Mutating a nanobody against a DUF465 domain-containing protein

An arginine projected from one of the helices at the binding site, offering both a positive charge and a long aliphatic stem on a surface it shared with several glutamates. It belonged to the target, a DUF465 domain-containing protein from Rhodobacterales, and the binder was a 122-residue nanobody. All structures and binding outcomes here were computed, and none was measured.

Target sequence: MTRTPHRLADDFPGHRERLADLRRTDAHLARLAAEYDALNERIHLSEINVMPLEDLEEVQCRKERAALKDAIYATLTRAPA

Starting nanobody: EVQLVESGGGLVQPGGSLRLSCAASGFAFSTYAMSWVRQAPGKGLEWVADIISSGSDTYYVDSVKGRFTISRDNAKKSLYLQMNSLRAEDTAVYYCARIRWTANPTPEILHRGQGTLVTVSS

This is the structural model for those sequences.
Amino acid sequence: MTRTPHRLADDFPGHRERLADLRRTDAHLARLAAEYDALNERIHLSEINVMPLEDLEEVQCRKERAALKDAIYATLTRAPA
Amino acid sequence: EVQLVESGGGLVQPGGSLRLSCAASGFAFSTYAMSWVRQAPGKGLEWVADIISSGSDTYYVDSVKGRFTISRDNAKKSLYLQMNSLRAEDTAVYYCARIRWTANPTPEILHRGQGTLVTVSS
């Protein structure tokens, strides 16, 4: 049985409540999280051979997912303006 | 090589509608977020709308909410902007852009096309 790895809530256990709150209230975080989720699902479908990506495309998707995770973390730990 | 080709611009009266199209090639279109940006005469670039790579979520600058709709067809490698209730201040060159989201609220523009002119005038 395969499970979708790298889910956002599982990657930020100390920030689950703030993540959920900001997804509802901060348009920029919502956008970052939505793109992360889309890339993560796309990568997962490639890993289980449902919708394979070319090798270079998969590498690029993984890089973009990592960059989005970093951007989300920066937003979660940023002091409110 | 990455190519983005916009079309569908033209002259339209206030209150009118236009539909812009963007044909993409040379990259894995379905794995990138896309945006429409515009440049009014003598002004800088303004972000208008963006859409995530899957097409499921869309975002707009406040001045166009309710009037413009961004969409994409990943099978056809195409991005669209339906513009309704056009106003004189919408006059601009509209660019299709391949973007990257960062911690900065302004996205990075990785590539853009040459643009299509929209003129809204009586």
């Amino acid at each position: 049985m395969t499970r979708t790895p790298h889910r956002l809530a599982d990657d930020f256990p100390g920030h689950r409540e703030r993540l959920a709150d900001l997804r509802r209230t901060d348009a920029h975080l919502a956008r970052l999280a939505a793109e992360y989720d889309a890339l993560n699902e796309r990568i997962h479908l490639s890993e289980i051979n449902v919708m394979p990506l070319e090798d270079l495309e998969e590498v690029q998707c993984r890089k973009e997912r990592a960059a989005l995770k970093d951007a989300i973390y920066a937003t979660l730990t940023r002091a409110p303006a | 090589e990455v190519q983005l080709v916009e079309s569908g611009g033209g002259l339209v009266q206030p209150g009118g509608s236009l539909r812009l199209s963007c044909a993409a090639s040379g990259f894995a279109f379905s794995t990138y977020a896309m945006s429409w940006v515009r440049q009014a005469p003598g002004k800088g670039l303004e972000w208008v709308a963006d859409i995530i790579s899957s097409g499921s979520d869309t975002y707009y600058v406040d001045s166009v909410k309710g009037r413009f709709t961004i969409s994409r067809d990943n099978a056809k490698k195409s991005l669209y902007l339906q513009m309704n209730s056009l106003r004189a201040e919408d006059t601009a060159v509209y660019y299709c852009a391949r973007i990257r989201w960062t911690a900065n609220p302004t996205p990075e523009i990785l590539h853009r096309g040459q643009g299509t002119l929209v003129t809204v005038s009586s």

Numbering runs sequentially along each chain, without an antibody scheme. Target residues are always labelled as such, and all others are the binder's. Each trial was made from, and compared with, the best design so far, called the reference.

In the starting model, CDR1 residues A28, T31 and Y32 lay against target E57, C61 and Q60, respectively. In CDR2, D50 and Y59 met target R31, I52 rested on target A34, and S53 hydrogen-bonded to target E35. In CDR3, R100 paired with target E64, W101 covered target R31 and L32, and the backbone of T102 and A103 hydrogen-bonded to target H28.

Trial 1. With D50E/S53R in place, predicted binding was far weaker than for the starting design. D50 had formed a salt bridge with target R31, and S53 had held target E35 through both backbone and hydroxyl. The variant could not be placed reliably, so its contacts were unknown. A longer acid or a bulky arginine may have spoiled the fit of CDR2, despite apparently suitable charges. Both were discarded.

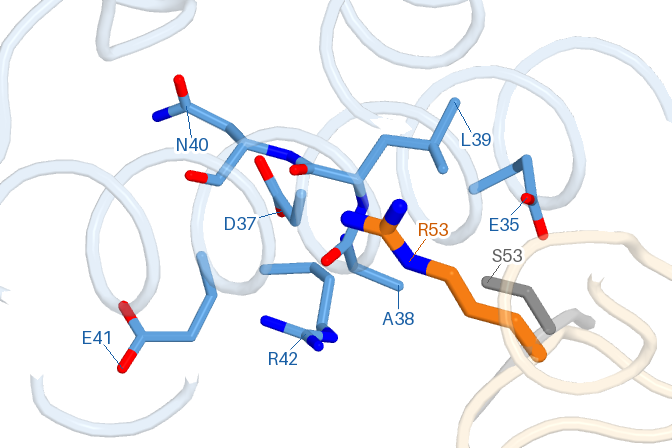
S53R laid onto the earlier pose near target E35, A38 and R42, with the old side chain gray, the new one orange and target residues blue. These views use one predicted model apiece and draw its polar contacts as dashes; the text counts only contacts that most of the models share.

Trial 2. Once Y59Q was introduced, the nanobody became neither a tighter nor a weaker binder in the prediction. Glutamine preserved the tyrosine's packing against target R31 and added a hydrogen bond to it, while W101 reached target L68. The new bond may only have made up for the lost ring. The reference was unchanged.

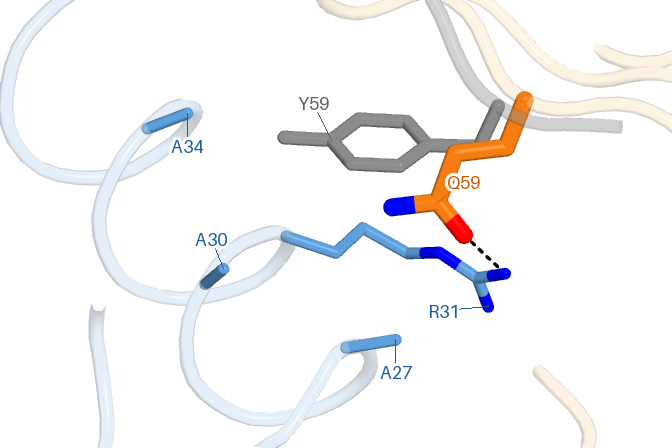
Y59Q beside target A27, A30, R31 and A34.

Trial 3. Adding F27H/W101Y was predicted to make binding tighter. Position 27 in CDR1 had no lasting target contact before or after. In CDR3, tyrosine stayed against target R31 but exchanged the tryptophan's contact with target L32 for one with target E35. A smaller ring with a polar tip plausibly suited these charged neighbours, although an indirect effect of H27 could not be excluded. The pair became the reference.

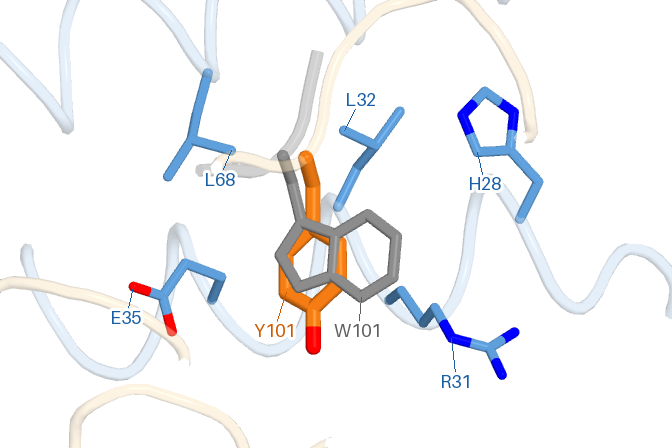
W101Y among target H28, R31, L32, E35 and L68.

Trial 4. The Y59Q change, made on the new reference, seemed to do nothing for computed binding. Glutamine lay along target R31 as tyrosine had, this time without a hydrogen bond. I52 gained contact with target E35, and A103 traded packing on target A71 for a backbone hydrogen bond to target H28. The mutation was not kept.

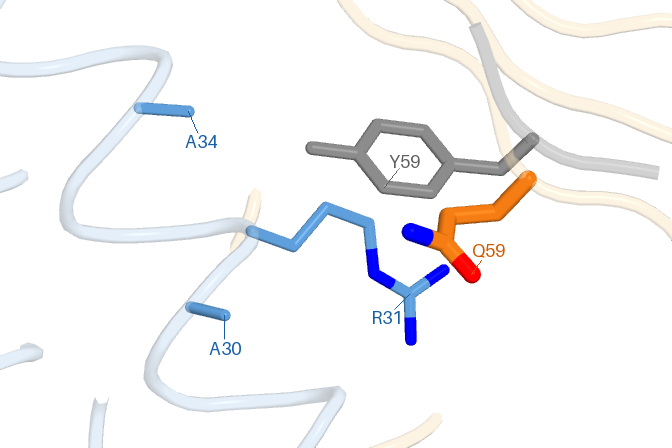
Y59Q with target A30, R31 and A34.

Trial 5. Relative to the reference, S53Y/D57F greatly weakened the predicted association. Y53 kept the backbone bond to target E35 and spread over target A38, L39 and R42, but lost the bond made by the serine hydroxyl. Also in CDR2, F57 covered target A30, R31 and A34, where aspartate had only grazed the last. Meanwhile A103 lost target A71 and R78, and the backbone bond to target H28 shifted from N104 to A103. The added bulk may have disturbed polar contacts worth more than the new packing. Neither mutation was retained.

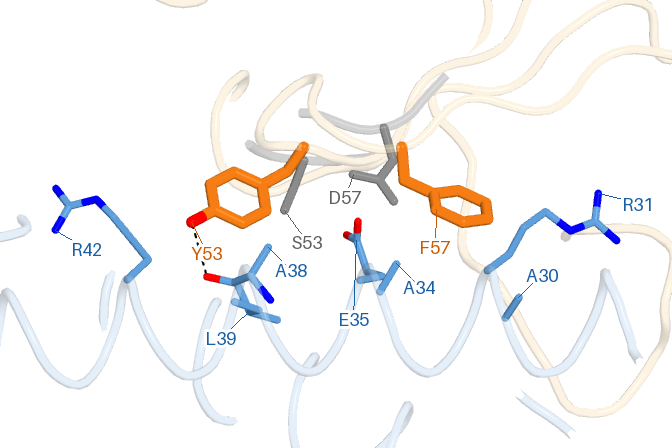
S53Y/D57F with target R31, A34, E35, A38 and R42.

Trial 6. With D50S in place, modelled binding was far weaker than for the reference. Serine removed the charge that had paired with target R31, and no dependable binding geometry emerged. Because this mutation stood alone, it pointed to the salt bridge as a likely anchor of the interface. D50 stayed.

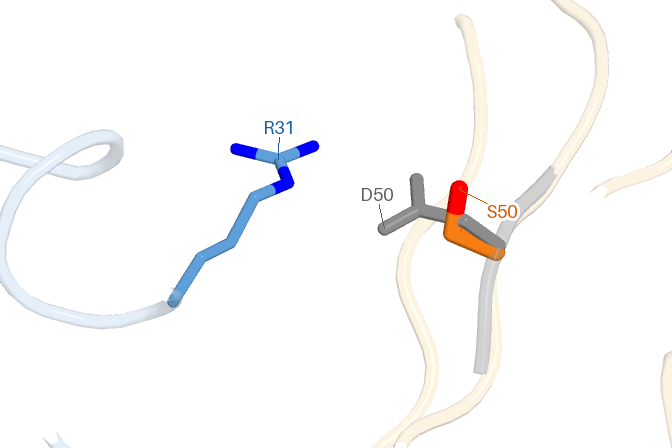
D50S laid onto the earlier pose beside target R31.

Trial 7. Once A28S/Y59Q was introduced, expected affinity stayed about the same. In CDR1, alanine's packing against target E57 gave way to a hydrogen bond from the S28 backbone. Q59 still lay along target R31 and hydrogen-bonded both to it and to the backbone of target A27. Y32, I52 and Y101 also gained packing. The contacts did not explain the lack of benefit, and the reference stood.

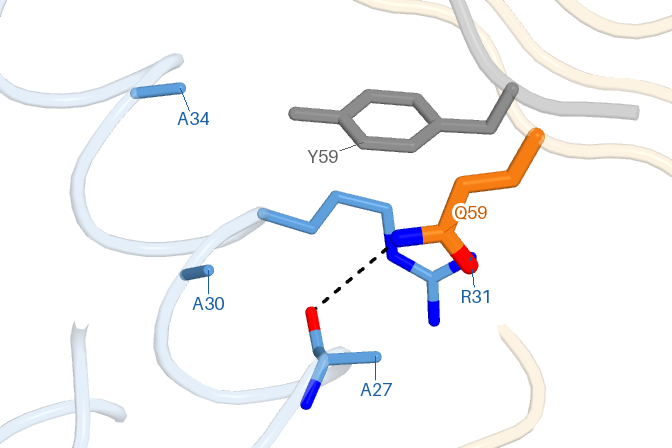
Y59Q near target A27, A30, R31 and A34.

Trial 8. Adding A28S alone made predicted binding tighter. Alanine had simply rested against target E57, whereas serine hydrogen-bonded to it. A small polar residue was a plausible partner for that carboxylate, though this left open why it had brought no gain alongside Y59Q. S28 joined the reference.

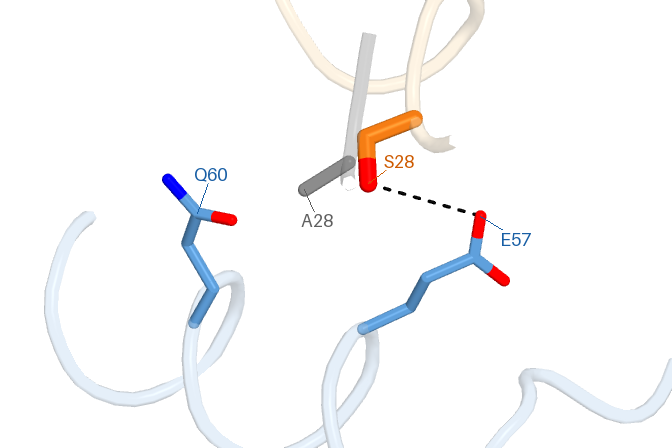
A28S beside target E57 and Q60.

Trial 9. The T31I/Y59Q/T106D change seemed to help modelled binding. In CDR1, isoleucine extended the threonine's contact with target C61 to target Q60. Q59 remained against target R31, position 106 in CDR3 had no persistent target contact in either form, and A103 gained a backbone bond to target H28. Greater nonpolar coverage of the helix by I31 was an appealing explanation, since Y59Q alone had been neutral, but the trial did not isolate it. All three were carried forward.

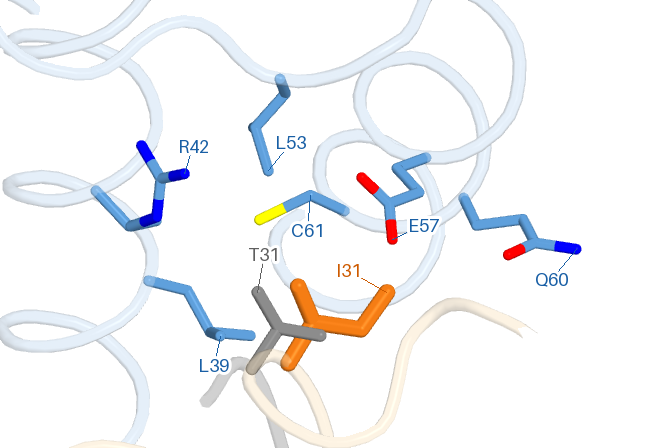
T31I with target E57, Q60, C61 and their neighbours.

Trial 10. Relative to the reference, S28A/S53G/Y101W sharply weakened the computed association. A28 lost the hydrogen bond to target E57, and G53 held target E35 by its backbone alone. Tryptophan kept the tyrosine's partners and added target L32, while A103 left target A71. The lost hydrogen bonds may have outweighed the broader ring contact, but the cost could not be divided among the mutations. All were dropped.

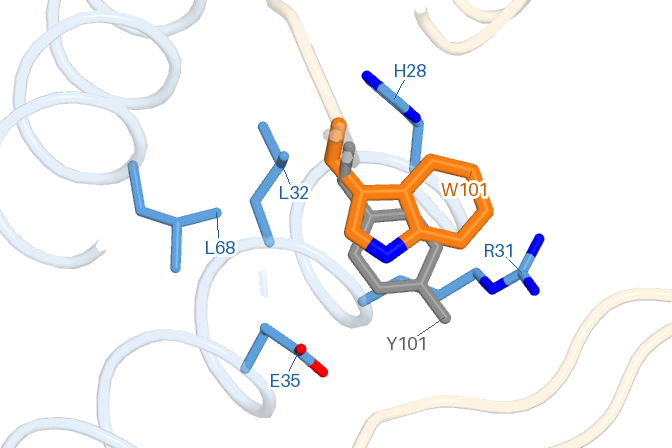
Y101W among target H28, R31, L32, E35 and L68.

Trial 11. With A33R/I52G/S54I in place, binding was predicted to be far weaker than for the reference. In CDR1, R33 turned a marginal contact with target E35 into a salt bridge. However, G52 gave up the isoleucine's packing on target A34 and E35, and position 54 still only brushed target A38. The bridge from D50 to target R31 also vanished, as did the contacts of Y101 with target E35 and A103 with target H28. The new ion pair apparently could not compensate, and the variant was set aside.

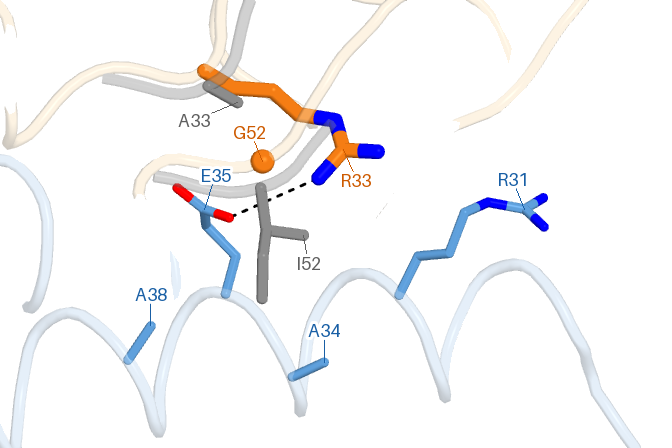
A33R/I52G with target R31, A34, E35 and A38.

Trial 12. Once D57A was introduced, the nanobody was predicted to bind about as well as before. Aspartate had scarcely reached target A34, alanine made no consistent contact, and Y101 picked up target L32. The acid at this edge of CDR2 appeared dispensable, but the reference kept it.

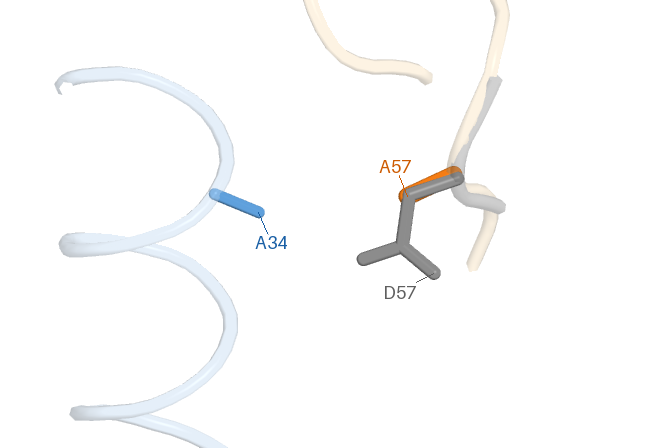
D57A near target A34.

Trial 13. Adding R100L/T102S/P105L made computed binding much weaker. Leucine could not replace the salt bridge from R100 to target E64. Position 102 left target H28 for target Q60, K63 and E64, and position 105 lost its faint contact with target H28. Y101 moved off target R31 toward target L32, E64 and L68, and A103 released target H28 and A71. CDR3 seemed to have rearranged, perhaps through loss of the charge pair or of proline's stiffness. The reference loop was retained.

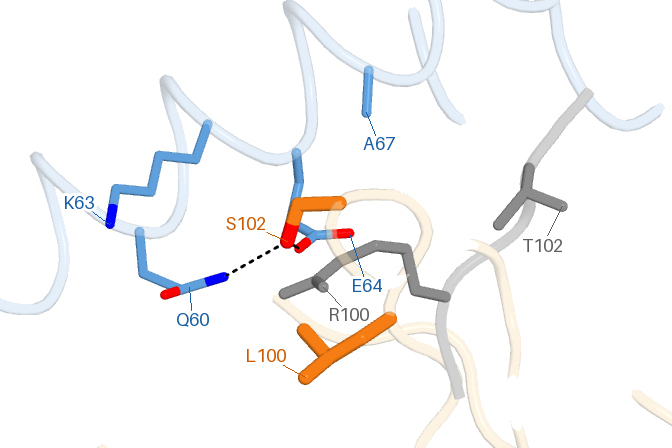
R100L/T102S near target Q60, K63, E64 and A67, with the old binder laid onto the new pose.

Trial 14. The A33S/S53G change seemed to hurt predicted binding badly. Position 33 stayed at the fringe of target E35, while G53 lost both the side-chain and backbone hydrogen bonds to that glutamate. Removing the hydroxyl and loosening the loop was the likelier cause, although A33S could have contributed. Neither was kept.

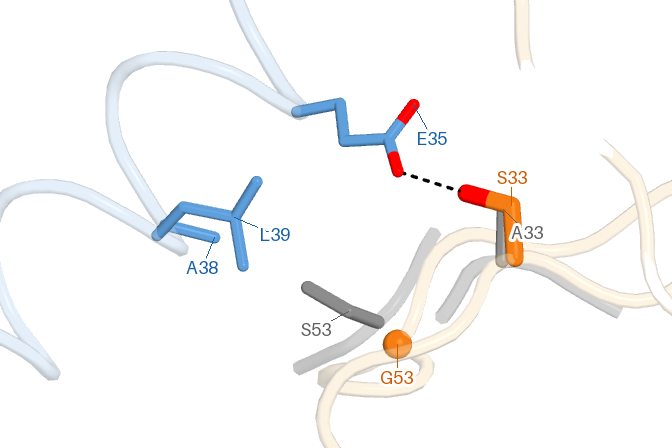
A33S/S53G with target E35, A38 and L39.

Trial 15. Relative to the reference, H27F/S28T/I31T weakened the modelled association. F27 lost the histidine's slight contact with target E57, while T28 still hydrogen-bonded to that residue and also leaned on it. T31 kept target C61 but no longer reached target Q60. This agreed with a packing role for I31, without separating it from the other CDR1 mutations. The reference was unchanged.

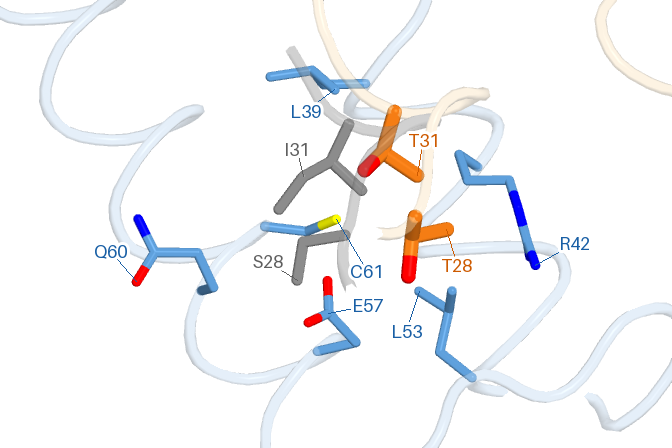
S28T/I31T with target E57, Q60, C61 and their neighbours.

Trial 16. With S28G/I52F/Y101K in place, expected binding was far weaker than for the reference. G28 lost the bond to target E57, and F52 exchanged target A34 for target R31 while staying on target E35. K101 touched target L32 but put a positive charge close to target R31, where the tyrosine ring had rested. Repulsion plausibly contributed, and neither a new salt bridge from D57 to target R31 nor wider packing by I31 made up the loss. The mutations were discarded.

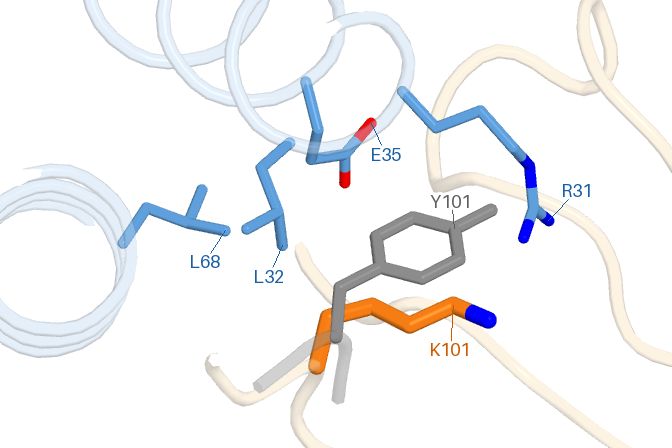
Y101K among target R31, L32, E35 and L68.

The best design overall came from trial 9. It carried F27H/A28S/T31I/Y59Q/W101Y/T106D and was predicted to bind far better than the starting nanobody, with moderate confidence in its modelled interface.

Final nanobody: EVQLVESGGGLVQPGGSLRLSCAASGHSFSIYAMSWVRQAPGKGLEWVADIISSGSDTQYVDSVKGRFTISRDNAKKSLYLQMNSLRAEDTAVYYCARIRYTANPDPEILHRGQGTLVTVSS

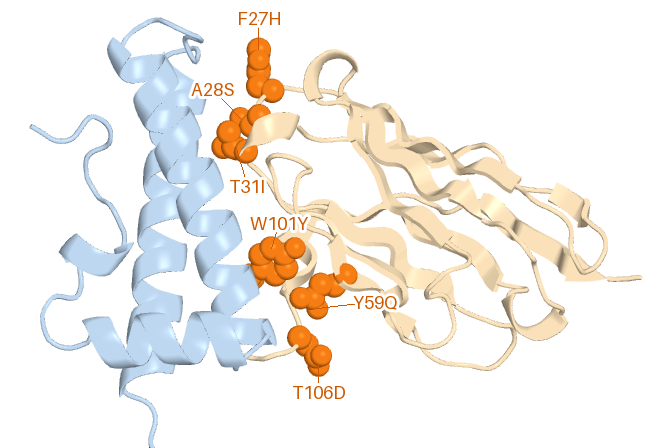
The whole final complex, with the target pale blue, the binder pale orange and the side chains that differ from the start as orange spheres.

The predictions favored a binder built around target R31 and E35. The clearest requirement was aspartate at 50, paired with target R31. Serine at 53 for hydrogen bonding to target E35, isoleucine at 52 against target A34 and E35, and tyrosine at 101 across target R31 and E35 were also favored, although these were only changed in combination with other mutations.

In CDR1, serine at 28 beside target E57 improved predicted binding on its own, and isoleucine at 31 over target Q60 and C61 had support from grouped mutations. The favored CDR3 kept R100 paired with target E64 and the backbone of residues 102 to 104 against target H28. Position 59 accepted tyrosine or glutamine, and position 57 aspartate or alanine.

The predictions argued against removing the acid at 50 and, less directly, against glycine or larger side chains at 52 and 53, a positive charge at 101, and mutations that drew CDR3 away from target H28. Extra contacts were a poor guide whenever they came at the expense of these established ones.